Side-chain replacements in a minibinder against an ArsR family regulator

The site considered here asks a binder to cover nonpolar leucine and proline surfaces while accommodating the acidic and basic side chains beside them, which are costly to remove from water without a partner. It lies on a DNA-binding transcriptional regulator of the ArsR family from Actinomycetes, and the binder is a 94-residue minibinder. All structures and binding outcomes described here are computed rather than measured.

Target sequence: MGRHEETWLPQPELDEIDVGTVLQSLADPMRLRIVRLLDEVGESTCTALDLPVKISTVSHHMNQLRHNGLVSTRLLGASRPSRLRRADLERRFPGLLDAIIKAAPPRPAATHQAEPDPPPRGAAAAPHGVA

Starting binder sequence: GFERGLRRIERRLRVAERRSRESPELRRLYEFTLEMYRLLRARVASPEGISRADFDNAIDLLDDNLDFFFSMYRRHRRRVRRERGEGPEAAAAR

Predicted structure:
């Protein structure tokens, strides 16, 4: 093994991924949230996603996304950054991932603001149905 | 210690090795996981050693890769049965 600093963990071949697997994976709200965050940031470790659950729970879901063909994970020293297999999924299922992300309800505003007072009526994140 | 975790992974690897002989894809998955195990064992034996956290993380990674291996093995077995007509439907057709 000549290059240990960038090794990719095993993942299914494209023809081993079917649409039912993708839909089942994304029916779980935590996995959908992870996918949307990865779509936004590109690549991340489980700890850097800063989700309000145990890191072991995020890691479990990330492993499931990898096993089901939605995510690639590489080894980088002690860390395991993950990214969407966007090009692969688009090749296998044109338009599917984008349609699912677009159809999901808008995420709450991504913010590190402490729990501020509830916003006045209608102060939710700006609506968007486009990129 | 580390020895209990390493022995558990070794037992799973021995099963995976036998199953890996059934296809080149399974063989590649087994060999990847085996190499990761060997690297972990080398780190445990090294003068620098390995922290408990890094060891537990590596064990979790190995278990995850083995879980993936056995999932792919079950898919492989289903594919082979369909190709050989060994399901109940094929038996009834004979």
């Amino acid at each position: 093994m000549g290059r240990h600093e960038e090794t990719w963990l095993p993942q299914p071949e494209l023809d081993e991924i079917d649409v039912g697997t993708v839909l089942q994976s994304l029916a779980d709200p935590m996995r959908l949230r992870i996918v949307r965050l990865l779509d936004e940031v590109g690549e991340s470790t489980c700890t850097a996603l800063d989700l309000p659950v145990k890191i072991s729970t995020v890691s479990h879901h990330m492993n499931q996304l990898r096993h089901n063909g939605l995510v690639s994970t590489r080894l980088l020293g002690a860390s395991r950054p993950s990214r969407l297999r966007r090009a692969d999924l688009e090749r296998r299922f044109p338009g599917l991932l984008d349609a699912i992300i677009k159809a999901a309800p808008p995420r709450p505003a991504a913010t590190h603001q402490a729990e501020p007072d509830p916003p006045p009526r209608g102060a939710a994140a700006a609506p968007h149905g486009v990129a | 210690g580390f020895e209990r975790g390493l022995r558990r992974i070794e037992r799973r690897l021995r099963v995976a090795e036998r199953r890996s002989r059934e296809s080149p894809e399974l063989r590649r998955l087994y060999e990847f996981t085996l190499e990761m195990y060997r690297l972990l064992r080398a780190r445990v034996a090294s003068p620098e050693g390995i922290s408990r956290a890094d060891f537990d993380n590596a064990i979790d990674l190995l278990d995850d890769n083995l879980d993936f291996f056995f999932s792919m093995y079950r898919r492989h077995r289903r594919r082979v049965r369909r190709e050989r007509g060994e399901g109940p439907e094929a038996a009834a057709a004979r």

Each mutant carries one replacement in the binder and is compared with the working design, meaning the best-ranked sequence up to that point.

Mutant 1 changes Phe32 to Tyr in helix 2, and the predicted effect is strongly negative. Phe32 rests against target Thr7, Leu9 and Pro10, whereas the mutant cannot be placed reliably on the target. The added hydroxyl may be hard to accommodate against this largely nonpolar patch.

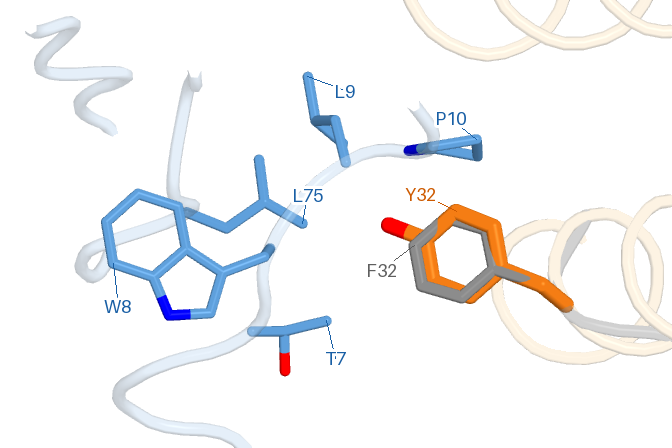
Phe32 to Tyr, overlaid on the earlier pose near target Thr7, Leu9 and Pro10, with the old side chain gray, the new one orange and target residues blue. Throughout, dashed lines are the polar contacts of just the one model drawn; the text follows the consensus of the predictions, so the two can differ.

Mutant 2, Phe68 to Met in helix 3, is predicted to impair binding severely. The phenyl ring lies against target Pro10, Gln11, Pro12 and His67, and with methionine no dependable binding arrangement emerges. Aromatic faces pair well with proline rings, so a flexible chain is probably a poor substitute even though it is hydrophobic.

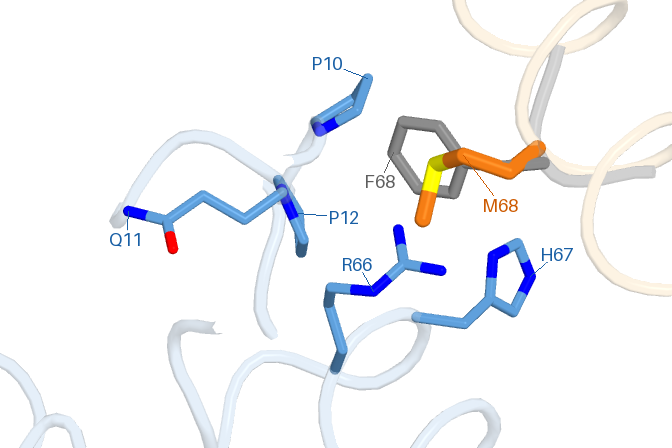
Phe68 to Met, with target Pro10, Gln11, Pro12 and His67.

In mutant 3, changing Glu25 to Leu in helix 2 is expected to hurt considerably. Glu25 has no persistent partner on the target, yet the binder's placement becomes uncertain with leucine. The contacts do not explain this result.

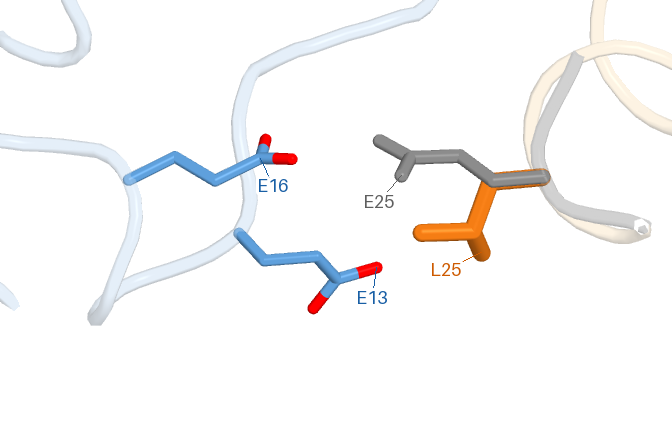
Glu25 to Leu, overlaid on the earlier pose near target Glu13 and Glu16.

Mutant 4, Glu35 to Leu in the same helix, comes out far behind in the prediction. Glu35 also makes no lasting contact with the target, and the mutant gives no trustworthy complex. The cause may be indirect, such as a disturbed pattern of polar and nonpolar residues along the helix.

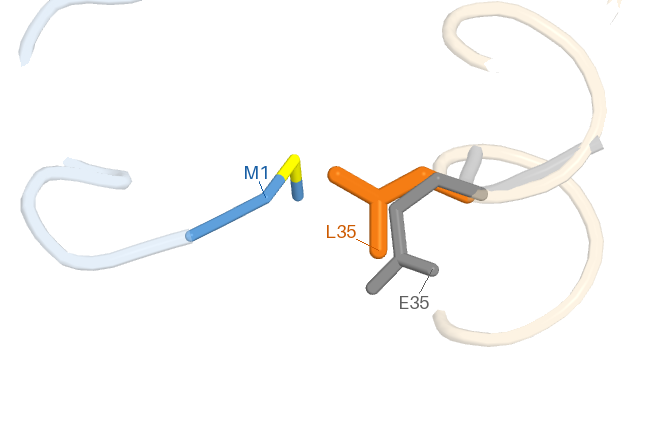
Glu35 to Leu, overlaid on the earlier pose with target Met1.

Mutant 5 takes Asp64 to Glu in helix 3 and is predicted to be very harmful. Asp64 sits against target Asn63, forms a salt bridge with target Arg66 and hydrogen-bonds to target His67. Glutamate keeps the charge but yields no well-defined complex, suggesting that an extra methylene carries the carboxylate past the spot where these partners meet.

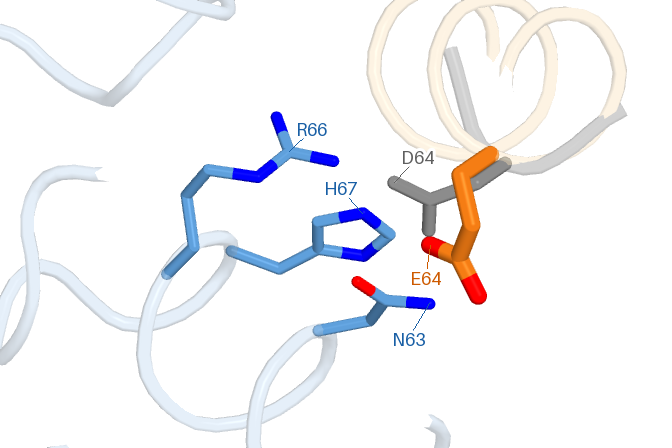
Asp64 to Glu, overlaid on the earlier pose near target Asn63, Arg66 and His67.

For mutant 6, Asn57 to His in helix 3, the predicted effect is sharply negative. Asn57 hydrogen-bonds to target Arg80, partly through its own backbone, while the histidine mutant has no reliable placement. The bulkier ring may be unable to reproduce the geometry of the small amide.

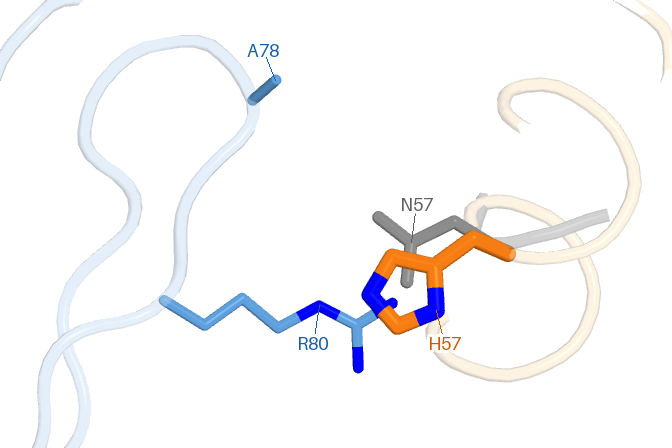
Asn57 to His, overlaid on the earlier pose near target Ala78 and Arg80.

Mutant 7, Glu25 to Arg, is predicted to improve binding greatly. Where glutamate has no stable partner, arginine lies along target Glu13 and Glu16, forms salt bridges with them and hydrogen-bonds to the backbone of target Gln11. Since leucine also removes the negative charge and fares badly, the gain probably comes from these new interactions. This mutant becomes the working design.

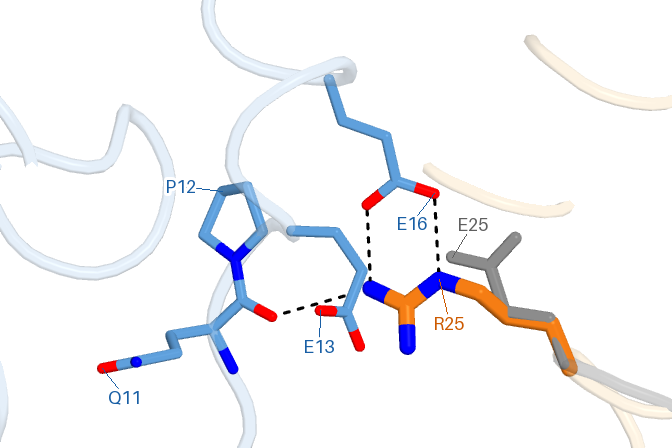
Glu25 to Arg, with target Gln11, Glu13 and Glu16.

Mutant 8 changes Leu61 to His in helix 3 and is expected to hurt badly. Leu61 fits against target Leu9 and Arg80, and with histidine the binding mode is unresolved. A flat, polar ring is likely a poor match for a leucine and the hydrocarbon stem of an arginine.

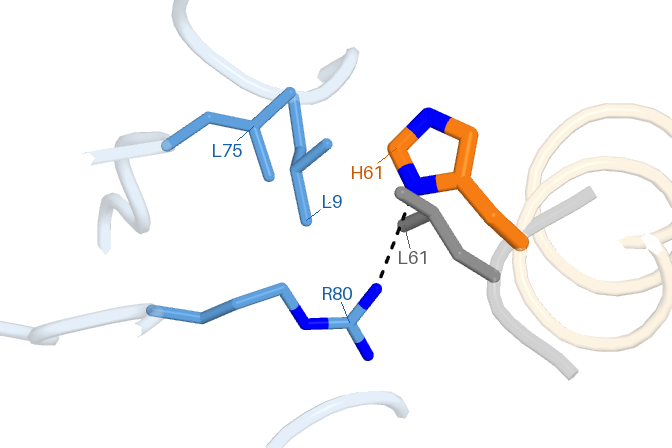
Leu61 to His, with target Leu9, Leu75 and Arg80.

Mutant 9, Glu35 to Arg, is predicted to be harmless, ranking about level with the working design. Neither side chain engages the target consistently, although the backbone hydrogen bond from binder Asn57 to target Arg80 is lost. Taken with the leucine result on the starting design, this suggests that position 35 prefers a polar residue of either charge. Glu35 is retained.

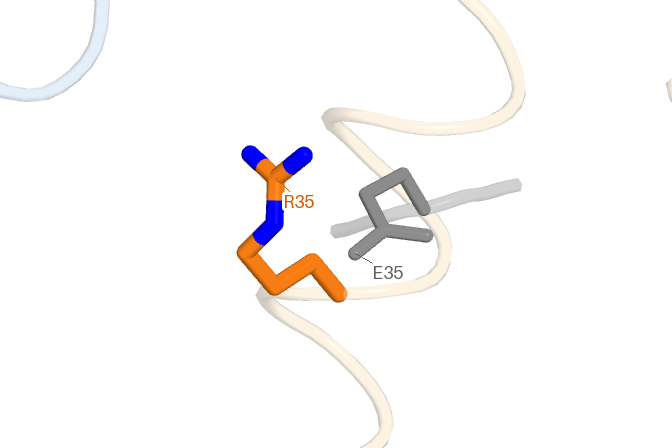
Glu35 to Arg, with no target residue near enough to be drawn.

In mutant 10, Asn65 to Leu in helix 3, the predicted effect is positive. Both residues lie against target Pro10, so the gain involves no new partner. Leucine plausibly offers the proline ring a better nonpolar surface and avoids partly burying an amide. Leu65 joins Arg25 in the working design.

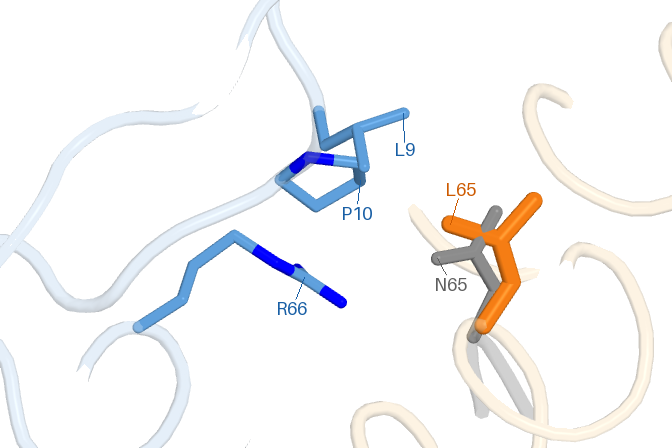
Asn65 to Leu, with target Leu9, Pro10 and Arg66.

Mutant 11 takes Arg25 to Val and falls far behind in the prediction. Valine can form neither the salt bridges to target Glu13 and Glu16 nor the side-chain hydrogen bond to the backbone of target Gln11, and no convincing complex is found. This supports the inference that the position benefits from a long, positively charged donor.

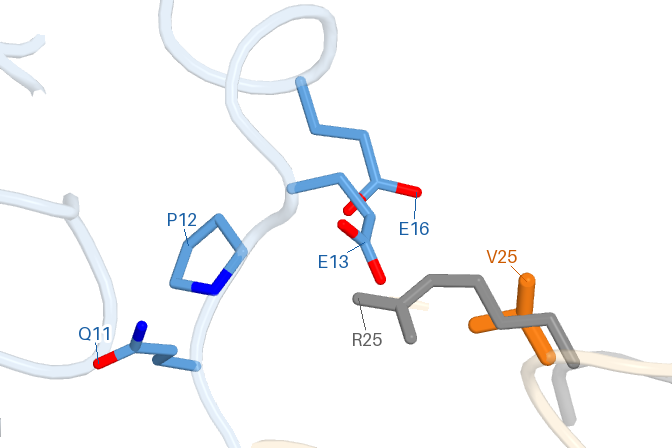
Arg25 to Val, overlaid on the earlier pose near target Gln11, Glu13 and Glu16.

Mutant 12, Arg75 to Lys in helix 3, is predicted to impair binding greatly. Arg75 hydrogen-bonds to the backbone of target Glu16, and lysine leaves the binder's position in doubt. Because the charge is unchanged, the reach or planar shape of the guanidinium group seems to be what matters.

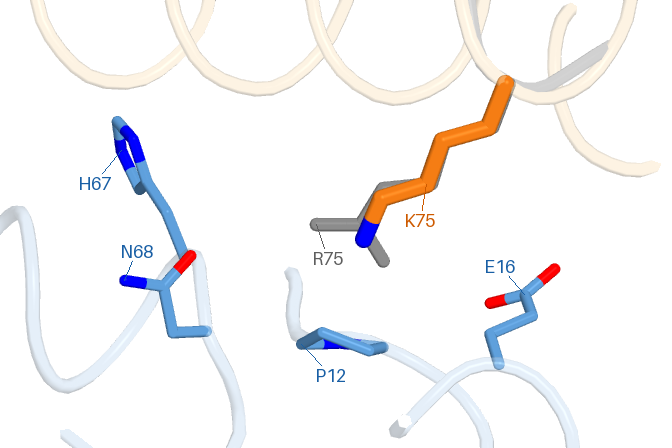
Arg75 to Lys, overlaid on the earlier pose near target Pro12, Glu16, His67 and Asn68.

Changing Phe68 to Thr in mutant 13 is predicted to be highly harmful. The ring that spans target Pro10, Gln11, Pro12 and His67 is removed, and the mutant has no dependable placement. Threonine is small and polar, and its result, like that of methionine, points to a need for a broad aromatic face.

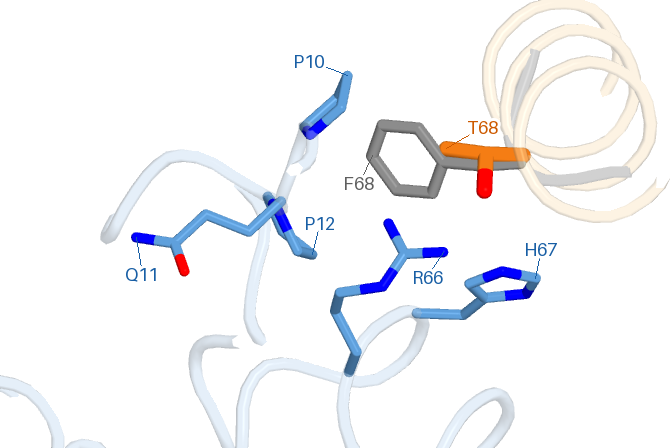
Phe68 to Thr, overlaid on the earlier pose near target Pro10, Gln11, Pro12 and His67.

Mutant 14 repeats Phe32 to Tyr, now alongside Arg25 and Leu65, and the predicted effect is again strongly negative. The binder is modelled in a different pose: residue 32 leaves target Thr7, Leu9 and Pro10, hydrogen-bonds to the backbone of target Pro94 and touches target Gly95, Leu96 and Ala99. This fits the idea that the original patch disfavors the hydroxyl, and it shows that a new hydrogen bond need not mean a better design.

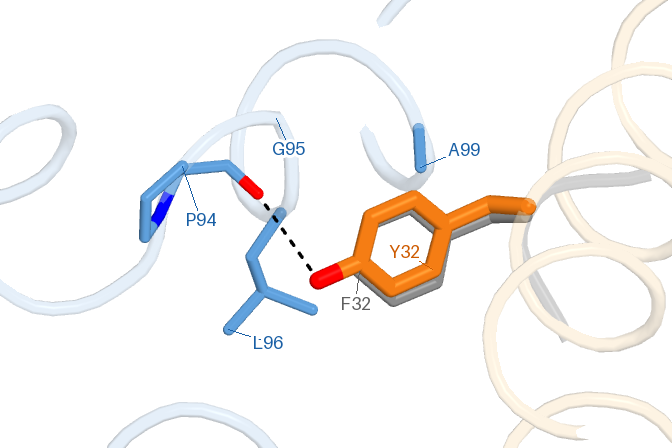
Phe32 to Tyr, with the old binder overlaid on the new pose near target Pro94, Gly95, Leu96 and Ala99.

Mutant 15, Met36 to Gln in helix 2, is expected to help. Both side chains only graze target Leu75, and binder Arg25 loses its close packing against target Glu16 while keeping the salt bridge. These contacts do not account for the gain, though a polar amide may suit the rim of the interface. Gln36 is carried into the working design.

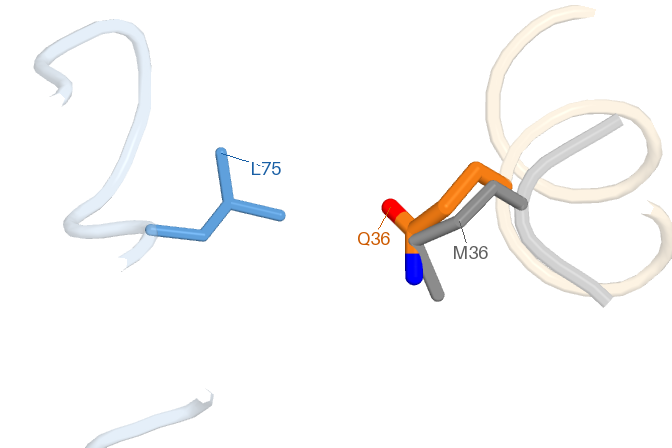
Met36 to Gln, with target Leu75.

Mutant 16 changes Phe32 to Asp and comes out behind in the prediction. Aspartate keeps none of the ring's contacts with target Thr7, Leu9 and Pro10, and the binder shifts. Binder Arg25 also loses its salt bridge to target Glu13, binder Leu29 its contact with target Pro10, and binder Asn57 its hydrogen bond to the backbone of target Ala78. Phe32, which is retained, thus appears to help seat the wider interface.

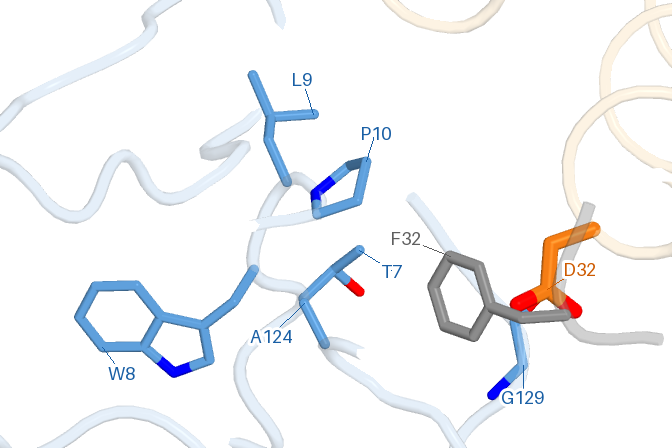
Phe32 to Asp, with target Thr7, Trp8, Leu9 and Pro10.

The best design overall is mutant 15, which combines Glu25 to Arg, Met36 to Gln and Asn65 to Leu. It comes out far ahead of the starting binder in the prediction, and its interface is modelled with confidence.

Final binder sequence: GFERGLRRIERRLRVAERRSRESPRLRRLYEFTLEQYRLLRARVASPEGISRADFDNAIDLLDDLLDFFFSMYRRHRRRVRRERGEGPEAAAAR

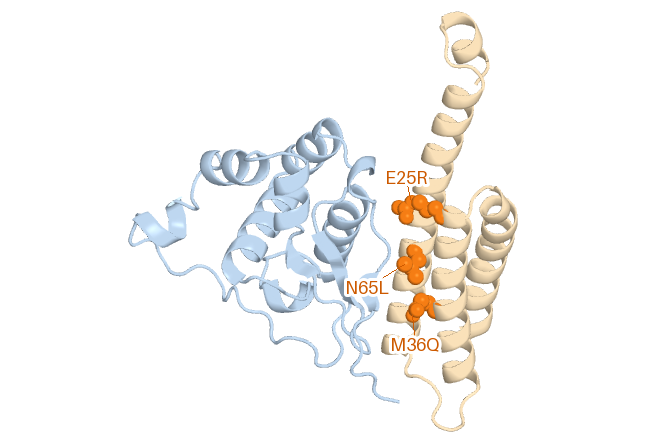
The whole final complex, with the target pale blue, the binder pale orange and the side chains that differ from the start as orange spheres.

Against this target, the predictions favor a nonpolar center built around target Leu9, Pro10 and Pro12. The binder supplies it with phenylalanine at positions 32 and 68 and leucine at 29, 61 and 65, although Leu29 is not varied here. Around that center they favor closely fitted polar side chains: Arg25 for target Glu13, Glu16 and the Gln11 backbone, Arg75 for the backbone of target Glu16, the short acid Asp64 for target Arg66 and His67, and the small amide Asn57 for target Ala78 and Arg80. At the binder's periphery, glutamine is preferred to methionine at 36, and either glutamate or arginine is tolerated at 35.

The predictions disfavor polar groups at binder positions 32 and 61, loss of the aromatic ring at 68, histidine at 57, and aliphatic side chains at 25 or 35. They also caution against seemingly conservative replacements, since Phe32 to Tyr, Asp64 to Glu and Arg75 to Lys are each expected to hurt binding severely.